Scientist: The target is a type II toxin-antitoxin system PemK/MazF family toxin from Carnobacterium.

Target sequence: MSPKQDDILFVNLNPTKGYEQSGFRPVVVVSNDVYNSFSSIRIIAPITNTNREFPLNVKLSDSLETTGTVICQHLRAIDTEQREAVFKEELPVETLEKILAIVPNLF

Starting minibinder: PLLVEINAGGELYEFIIRKDYVNAPDGRLLIVHYMAKGENSFDPIKGDDDLPIQFESEEAALRFIREYVRRLQ

Here is the predicted structure of the unmutated complex.
């Protein structure tokens, strides 16, 4: 599997002493597919299950199986194979567009 | 890791089957993660000893998952 921009993945985040207690958390791939085509590293934003409203948060559509809110400022670089990534579903284009309108403003 | 989705009784049940690198570093044993209703993430299904239940094959894990769903209904 080669994760692409707009993919929702579940990943094994934050190694701790003994990975047996780690869960799989939802993230969205934000890095574009030109970059993705020559890197094994993906830039992702986490999806949290909080109801707090912040200007840089993008709530997922109720039409998706994944629930939560994308935290656009919490960008991370991960190796999706090392983090045991599992593909779940694609974001709607409308949601991806909102994320891509926010992220450039962080720079 | 393998995402397993089961539709039963109008409900979607979701699991991840993965290798237990902590308690079986050679990757021979599997554990199952489950996303509880109302959550958006997966956590390990644990046995009576509060440790992840281990399986010797994907087939064994799948049999457990099907029975687990039956008990949740």
């Amino acid at each position: 599997m080669s994760p692409k921009q707009d993919d929702i993945l579940f990943v094994n985040l934050n190694p701790t002493k003994g990975y047996e207690q780690s869960g799989f958390r939802p993230v969205v791939v934000v890095s574009n597919d030109v970059y993705n085509s020559f890197s094994s590293i993906r830039i992702i934003a986490p999806i949290t299950n909080t109801n707090r409203e912040f200007p840089l948060n993008v709530k997922l559509s109720d039409s998706l199986e994944t629930t939560g809110t994308v935290i656009c400022q919490h960008l991370r670089a991960i190796d999706t194979e090392q983090r045991e990534a599992v593909f779940k579903e694609e974001l709607p284009v409308e949601t991806l567009e909102k994320i891509l309108a926010i992220v450039p403003n962080l720079f | 890791p393998l995402l397993v989705e089961i539709n039963a009784g109008g409900e979607l049940y979701e699991f991840i089957i993965r290798k237990d690198y902590v308690n079986a570093p050679d990757g021979r044993l599997l554990i199952v993660h489950y996303m509880a209703k109302g959550e958006n993430s997966f956590d390990p299904i644990k046995g009576d000893d509060d440790l992840p239940i281990q399986f010797e094959s994907e087939e064994a894990a799948l049999r457990f998952i099907r029975e687990y769903v039956r008990r949740l209904q």

All structures and changes in binding here are computed, not measured.

The first step makes P1R and V22A in the binder. What happens?

Colleague: The pair comes out behind the starting design in the prediction. Binder Pro1 rests against target Glu84 and Val86. Arginine keeps those contacts, adding a salt bridge to target Glu81 and hydrogen bonds to nearby backbone. But shortening binder Val22 to alanine gives up its packing on target Tyr19, which may outweigh those gains.

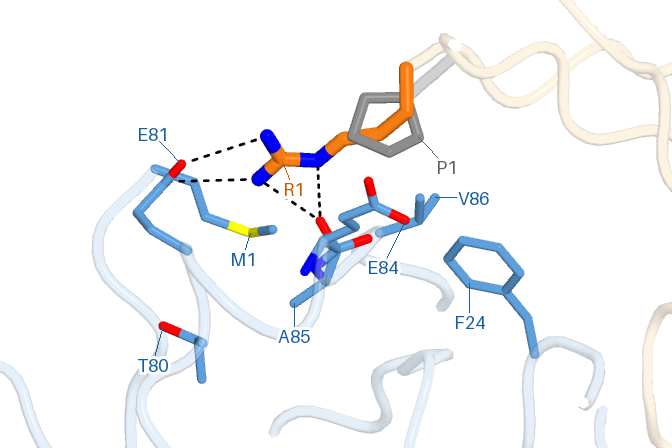
P1R near target Glu81, Glu84 and Val86, with the old side chain gray, the new one orange and target residues blue. Dashes in these pictures mark polar contacts in a single prediction; some don't hold up in repeat predictions, and the text doesn't count them.

Scientist: What about M35V with F42L?

Colleague: Predicted affinity decreases sharply, and no reliable bound arrangement emerges. In the starting design, binder Met35 on strand 3 lies against target Phe10, while binder Phe42 on strand 4 covers target Phe10 and Phe24. Both substitutions shrink side chains over one aromatic patch, but their effects cannot be separated here.

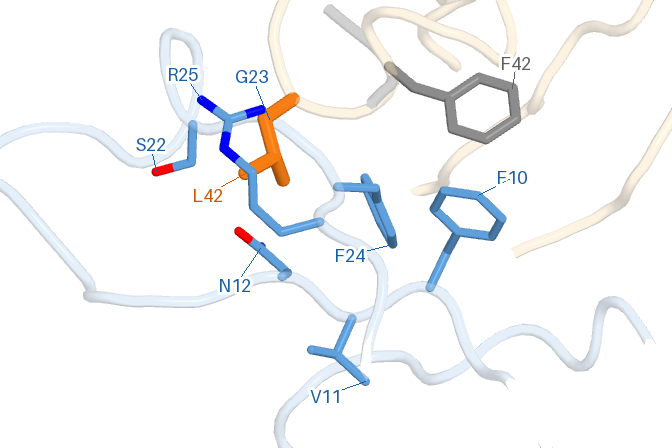
F42L, overlaid on the earlier design's pose, near target Phe10, Phe24 and Arg25.

Scientist: How do L3I and L12V fare, on strands 1 and 2?

Colleague: They are predicted to weaken binding. Isoleucine at binder position 3 meets target Val86 just as leucine does. Binder Leu12, however, reaches target Glu65, and the shorter valine has no lasting contact, so lost reach is a plausible cause.

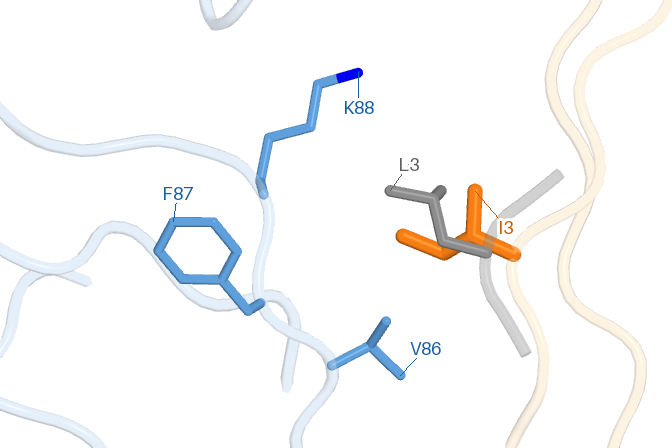
L3I beside target Val86, Phe87 and Lys88.

Scientist: And I16V together with E39D?

Colleague: That variant is inferior by the score. Binder Ile16, on strand 2, packs against target Phe24, and valine, one carbon smaller, loses that contact. Either acid at binder loop position 39 only grazes target Asn49 and Thr67, which makes the lost hydrophobic packing the likelier explanation.

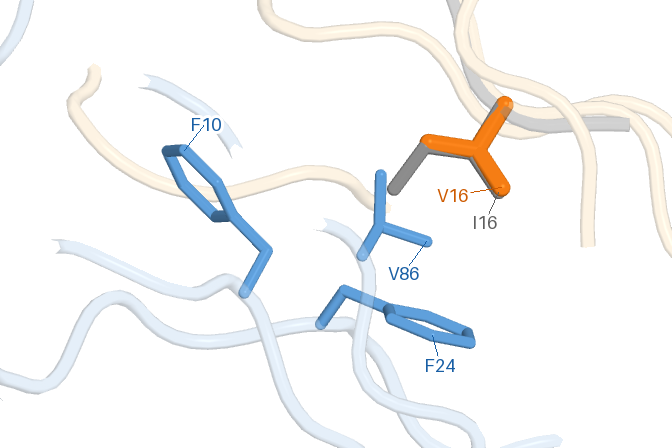
I16V with target Phe10, Phe24 and Val86.

Scientist: The next step pairs N23M with M35Q.

Colleague: It is predicted to be strongly deleterious, and the complex cannot be modelled with confidence. Binder Asn23 sits in a loop with no stable hold on the target, whereas glutamine at 35 would bring a polar amide to target Phe10. Both variants replacing Met35 fare badly, suggesting that its long, flexible, nonpolar side chain matters, though each carries another substitution.

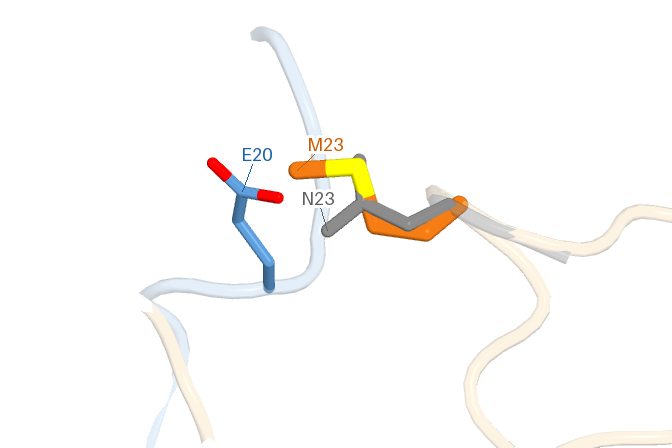
N23M, superimposed on the earlier design's pose, near target Glu20.

Scientist: What if F42L is combined with V22K?

Colleague: Predicted affinity increases, and this becomes the working design. Binder Lys22 packs on target Tyr19 as valine did, since lysine has a hydrocarbon stem that can lie along a ring. Binder Leu42 retains phenylalanine's packing on target Phe10 and Phe24 and its backbone pairing with Phe24.

Binder Leu3, Glu14 and Ile16 now also reach target Phe10, perhaps because the sheet settles differently over the smaller leucine. Meanwhile, binder Ser41 and Asp43 lose polar links to target Arg25, and binder Asn40 loses its hydrogen bond to target Thr67. Neither substitution can claim the gain alone, but leucine is evidently tolerated at 42, casting more suspicion on M35V earlier.

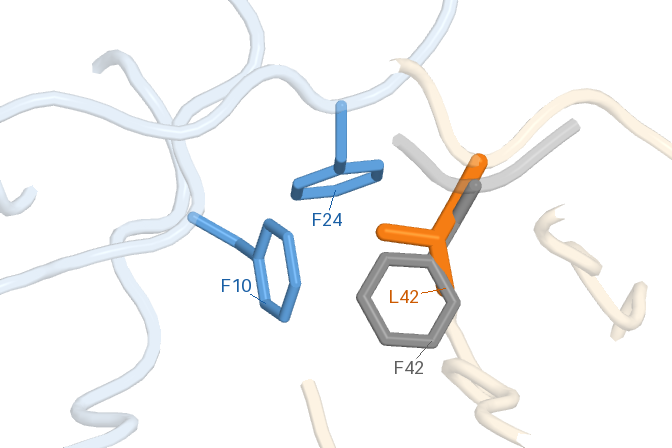
F42L against target Phe10 and Phe24.

Scientist: With those carried forward, what do Y21R and P52V do?

Colleague: They are predicted to be neutral, so the working design stays. Neither tyrosine nor arginine at binder loop position 21 engages the target consistently. Binder Pro52 touches target Tyr19 and valine does not, suggesting that this contact contributes little.

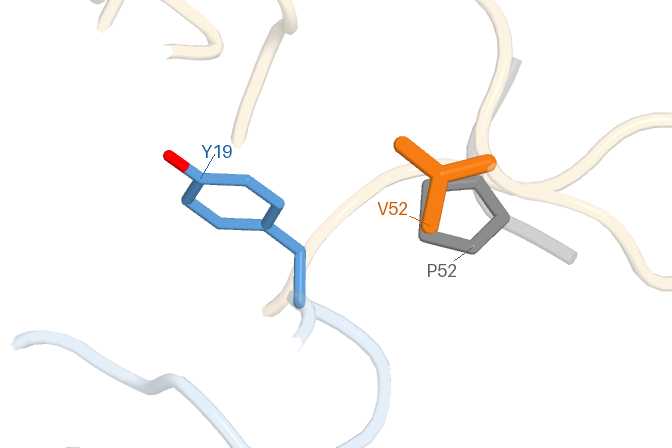
P52V near target Tyr19.

Scientist: Then comes R18I with G38H.

Colleague: These come out far behind in the prediction, with no trustworthy placement of the binder. In the working design, binder Arg18 on strand 2 lies against target Phe24 and forms a salt bridge with target Glu84, which isoleucine cannot do. Binder Gly38 just brushes target Asn49, and histidine might crowd or strain that loop. Either could be responsible.

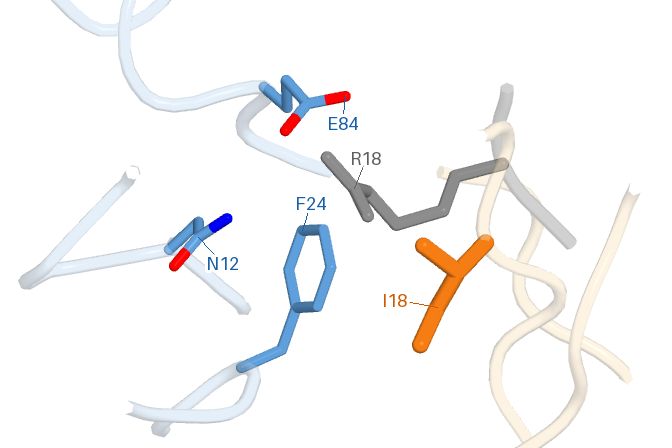
R18I, placed on the earlier design's pose, with target Asn12, Phe24 and Glu84.

Scientist: How does the step with H33D and S41A turn out?

Colleague: It is superior by the score, and both substitutions join the working design. On binder strand 3, Asp33 packs on target Phe24 as histidine did, and in the loop Ala41 replaces serine against target Arg25. Those contacts alone do not explain the gain.

Elsewhere, binder Arg18, Asn40 and Leu42 gain hydrogen bonds to target Ser22, Thr67 and Arg25, respectively. Binder Glu14 leaves target Phe10, and binder Glu39 loses a backbone hydrogen bond to target Asn49. The smaller side chains may let the binder seat more snugly overall.

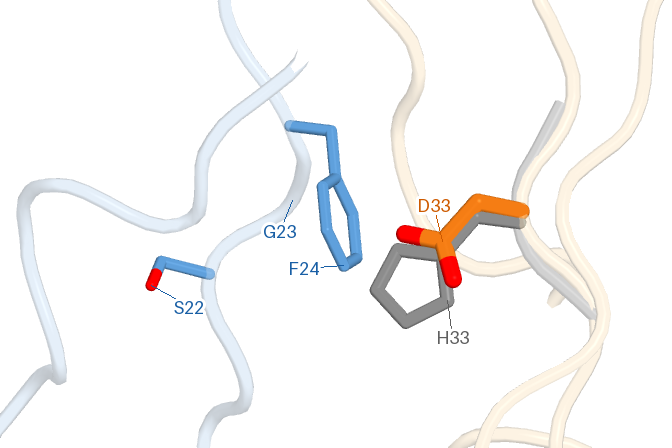
H33D beside target Ser22, Gly23 and Phe24.

Scientist: What is the result of P1M and R18N?

Colleague: Predicted affinity falls steeply. Binder Met1 keeps proline's contacts and adds target Phe24. Asparagine at 18, though, is short and uncharged, and scarcely reaches target Phe24 or Glu84. Arginine's salt bridge and its hydrogen bond to target Ser22 vanish, as does a hydrogen bond from binder Lys22 to target Gly18. Losing Arg18 probably dominates.

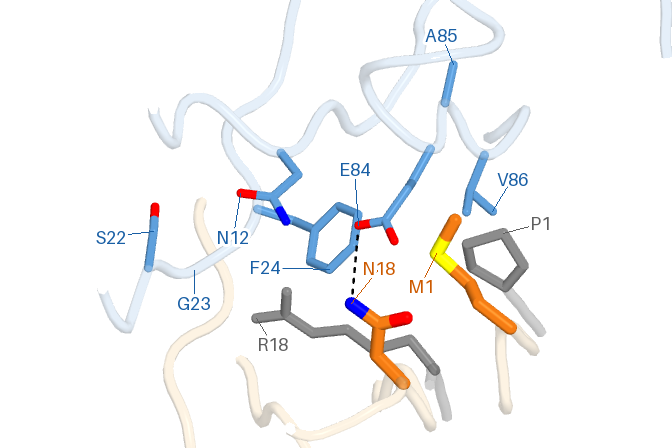
P1M and R18N near target Ser22, Phe24, Glu84 and Val86.

Scientist: And I16M plus L42I?

Colleague: They are predicted to weaken binding greatly. Binder Met16 keeps isoleucine's contacts with target Phe10 and Phe24 and adds Val86. Binder Ile42 keeps leucine's backbone pairing, but loses its packing on target Phe24 and its hydrogen bond to target Arg25. The salt bridge from binder Arg18 also breaks. Isoleucine branches nearer the backbone than leucine and may fit poorly, or methionine may shift the sheet.

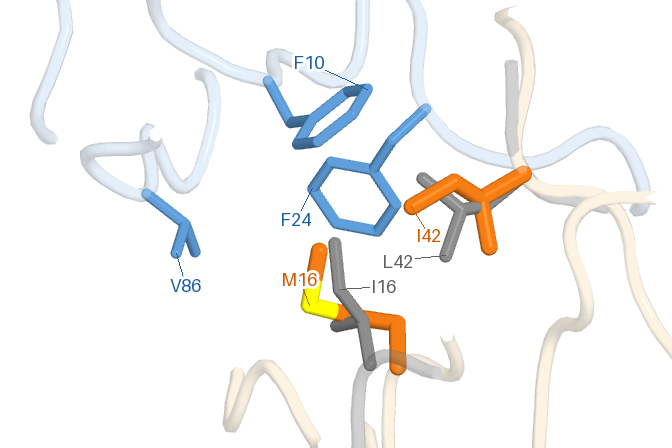
L42I and I16M around target Phe10, Phe24 and Val86.

Scientist: What follows from I31N and P44Y, on strands 3 and 4?

Colleague: The variant comes out behind in the prediction. Binder Ile31 and Pro44 both rest on target Gln21. Asn31 loses that contact, while Tyr44 keeps it and extends to target Glu20. Binder Arg18 now hydrogen-bonds to the backbone of Glu20, abandoning target Ser22, Phe24 and Glu84. That rearrangement may cost more than the new contacts return.

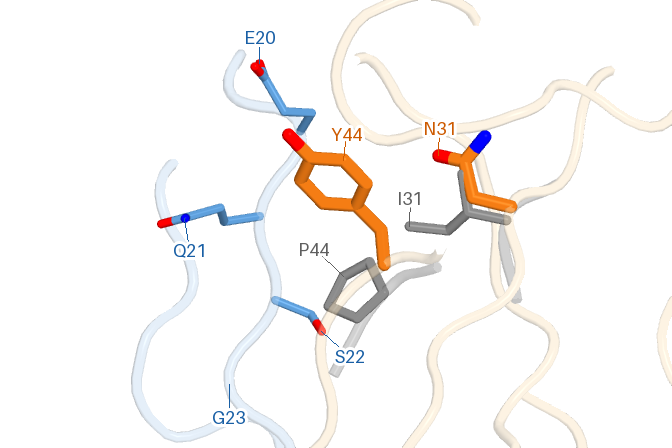
P44Y and I31N beside target Glu20, Gln21 and Ser22.

Scientist: How about E14M with D20S?

Colleague: That pair is predicted to be deleterious. Binder Glu14, on strand 2, forms a salt bridge with target Lys88 but also sits near the like charge of target Glu65. Methionine removes both interactions and simply packs on Lys88, so the attraction may be worth more than the repulsion costs. At binder position 20, either residue only skims target Gln21. Binder Leu3 also slips off target Phe10, and binder Lys22 loses its bond to target Gly18.

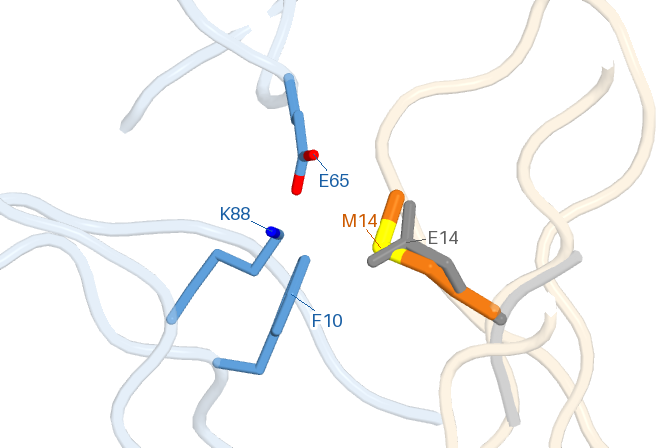
E14M with target Phe10, Glu65 and Lys88.

Scientist: What do R18L and A41I give?

Colleague: A large decrease in predicted affinity. Binder Leu18 still packs on target Phe24 but cannot make arginine's polar links to target Glu84 and Ser22. Binder Ile41 keeps alanine's contact with target Arg25 and adds Gly23, while binder Asp33 comes away from target Phe24. Every variant replacing Arg18 falls far behind, suggesting that its charge and reach matter, although none changes it alone.

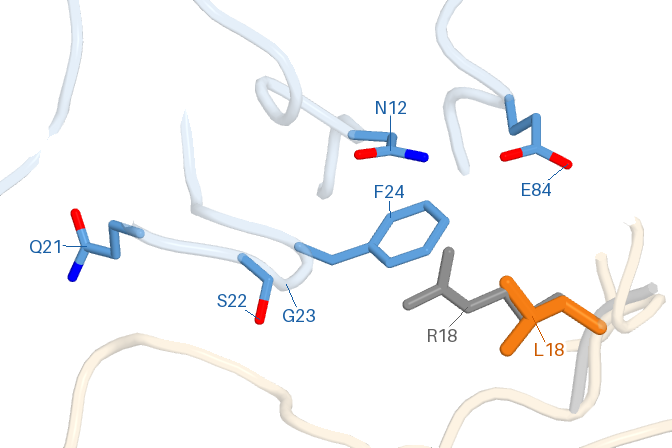
R18L near target Ser22, Phe24 and Glu84.

Scientist: Next are E14D and L42W.

Colleague: The result is far inferior by the score, and its bound position is uncertain. Aspartate keeps the charge of binder Glu14 but may be too short to reach target Lys88. Tryptophan may be too bulky where binder Leu42 meets target Phe10 and Phe24. Without a dependable structure, both remain conjectures.

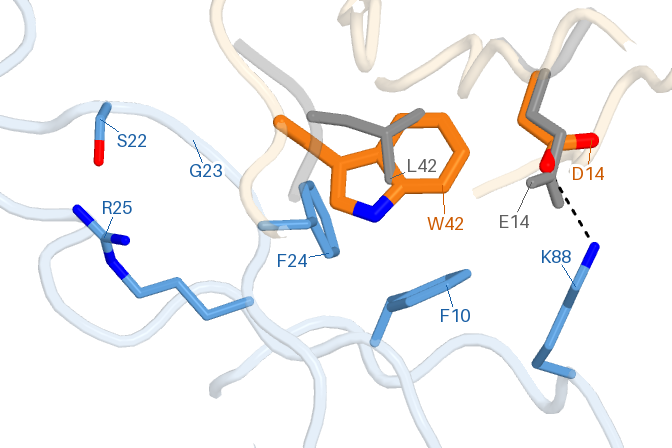
L42W and E14D with target Phe10, Phe24, Arg25 and Lys88.

Scientist: And I16Q with A41R?

Colleague: They are predicted to weaken binding severely, leaving no convincing model of the complex. Glutamine would put a polar group where binder Ile16 meets target Phe10 and Phe24. Arginine in place of binder Ala41 would bring bulk and positive charge up to target Arg25. Either mismatch could account for it.

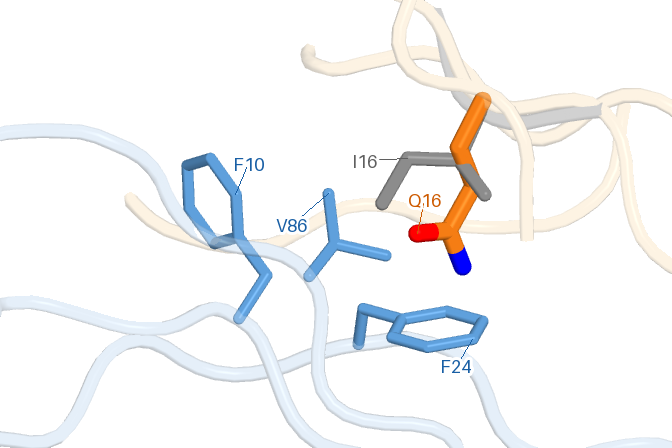
I16Q, laid over the earlier design's pose, near target Phe10, Phe24 and Val86.

Scientist: Which design is best overall?

Colleague: The one carrying V22K, H33D, S41A and F42L. It comes out far ahead of the start in the prediction, with a confidently modelled interface.

Its sequence is: PLLVEINAGGELYEFIIRKDYKNAPDGRLLIVDYMAKGENALDPIKGDDDLPIQFESEEAALRFIREYVRRLQ

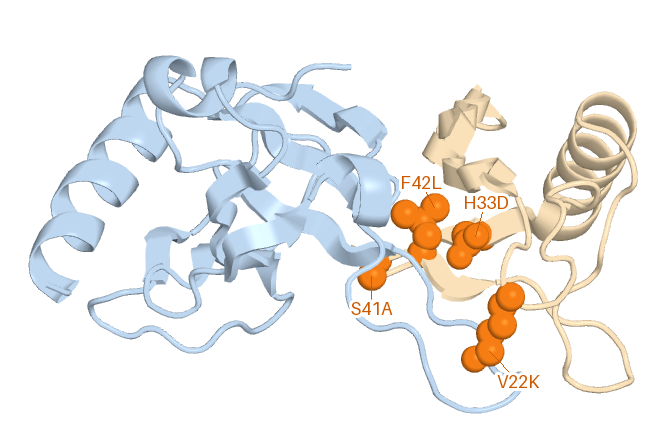
The final complex, with the target pale blue, the binder pale orange and side chains that differ from the start as orange spheres.

Scientist: So what does this target want from a binder?

Colleague: The predictions favor a well-fitted nonpolar surface over target Phe10 and Phe24, supplied by binder Leu3, Ile16, Met35 and Leu42, with the backbone of Leu42 pairing with the target strand. Around it, they favor long charged side chains: binder Arg18 for target Glu84, and binder Glu14, alongside Glu5, for target Lys88. Binder Lys22 lies on target Tyr19 and hydrogen-bonds to the surrounding loop, while binder Asn40 bonds to target backbone. Near target Arg25, the favored design has a small Ala41, and an Asp43 whose salt bridge appears in the final model.

Because substitutions come in pairs, the cautions for single binder positions are inferences. The predictions disfavor polar or shorter residues at 16 and 35, isoleucine or tryptophan at 42, bulk at 41, shortening Leu12, and replacing Glu14 or, above all, Arg18. Extra contacts at the edges do not appear to make up for losing these central ones.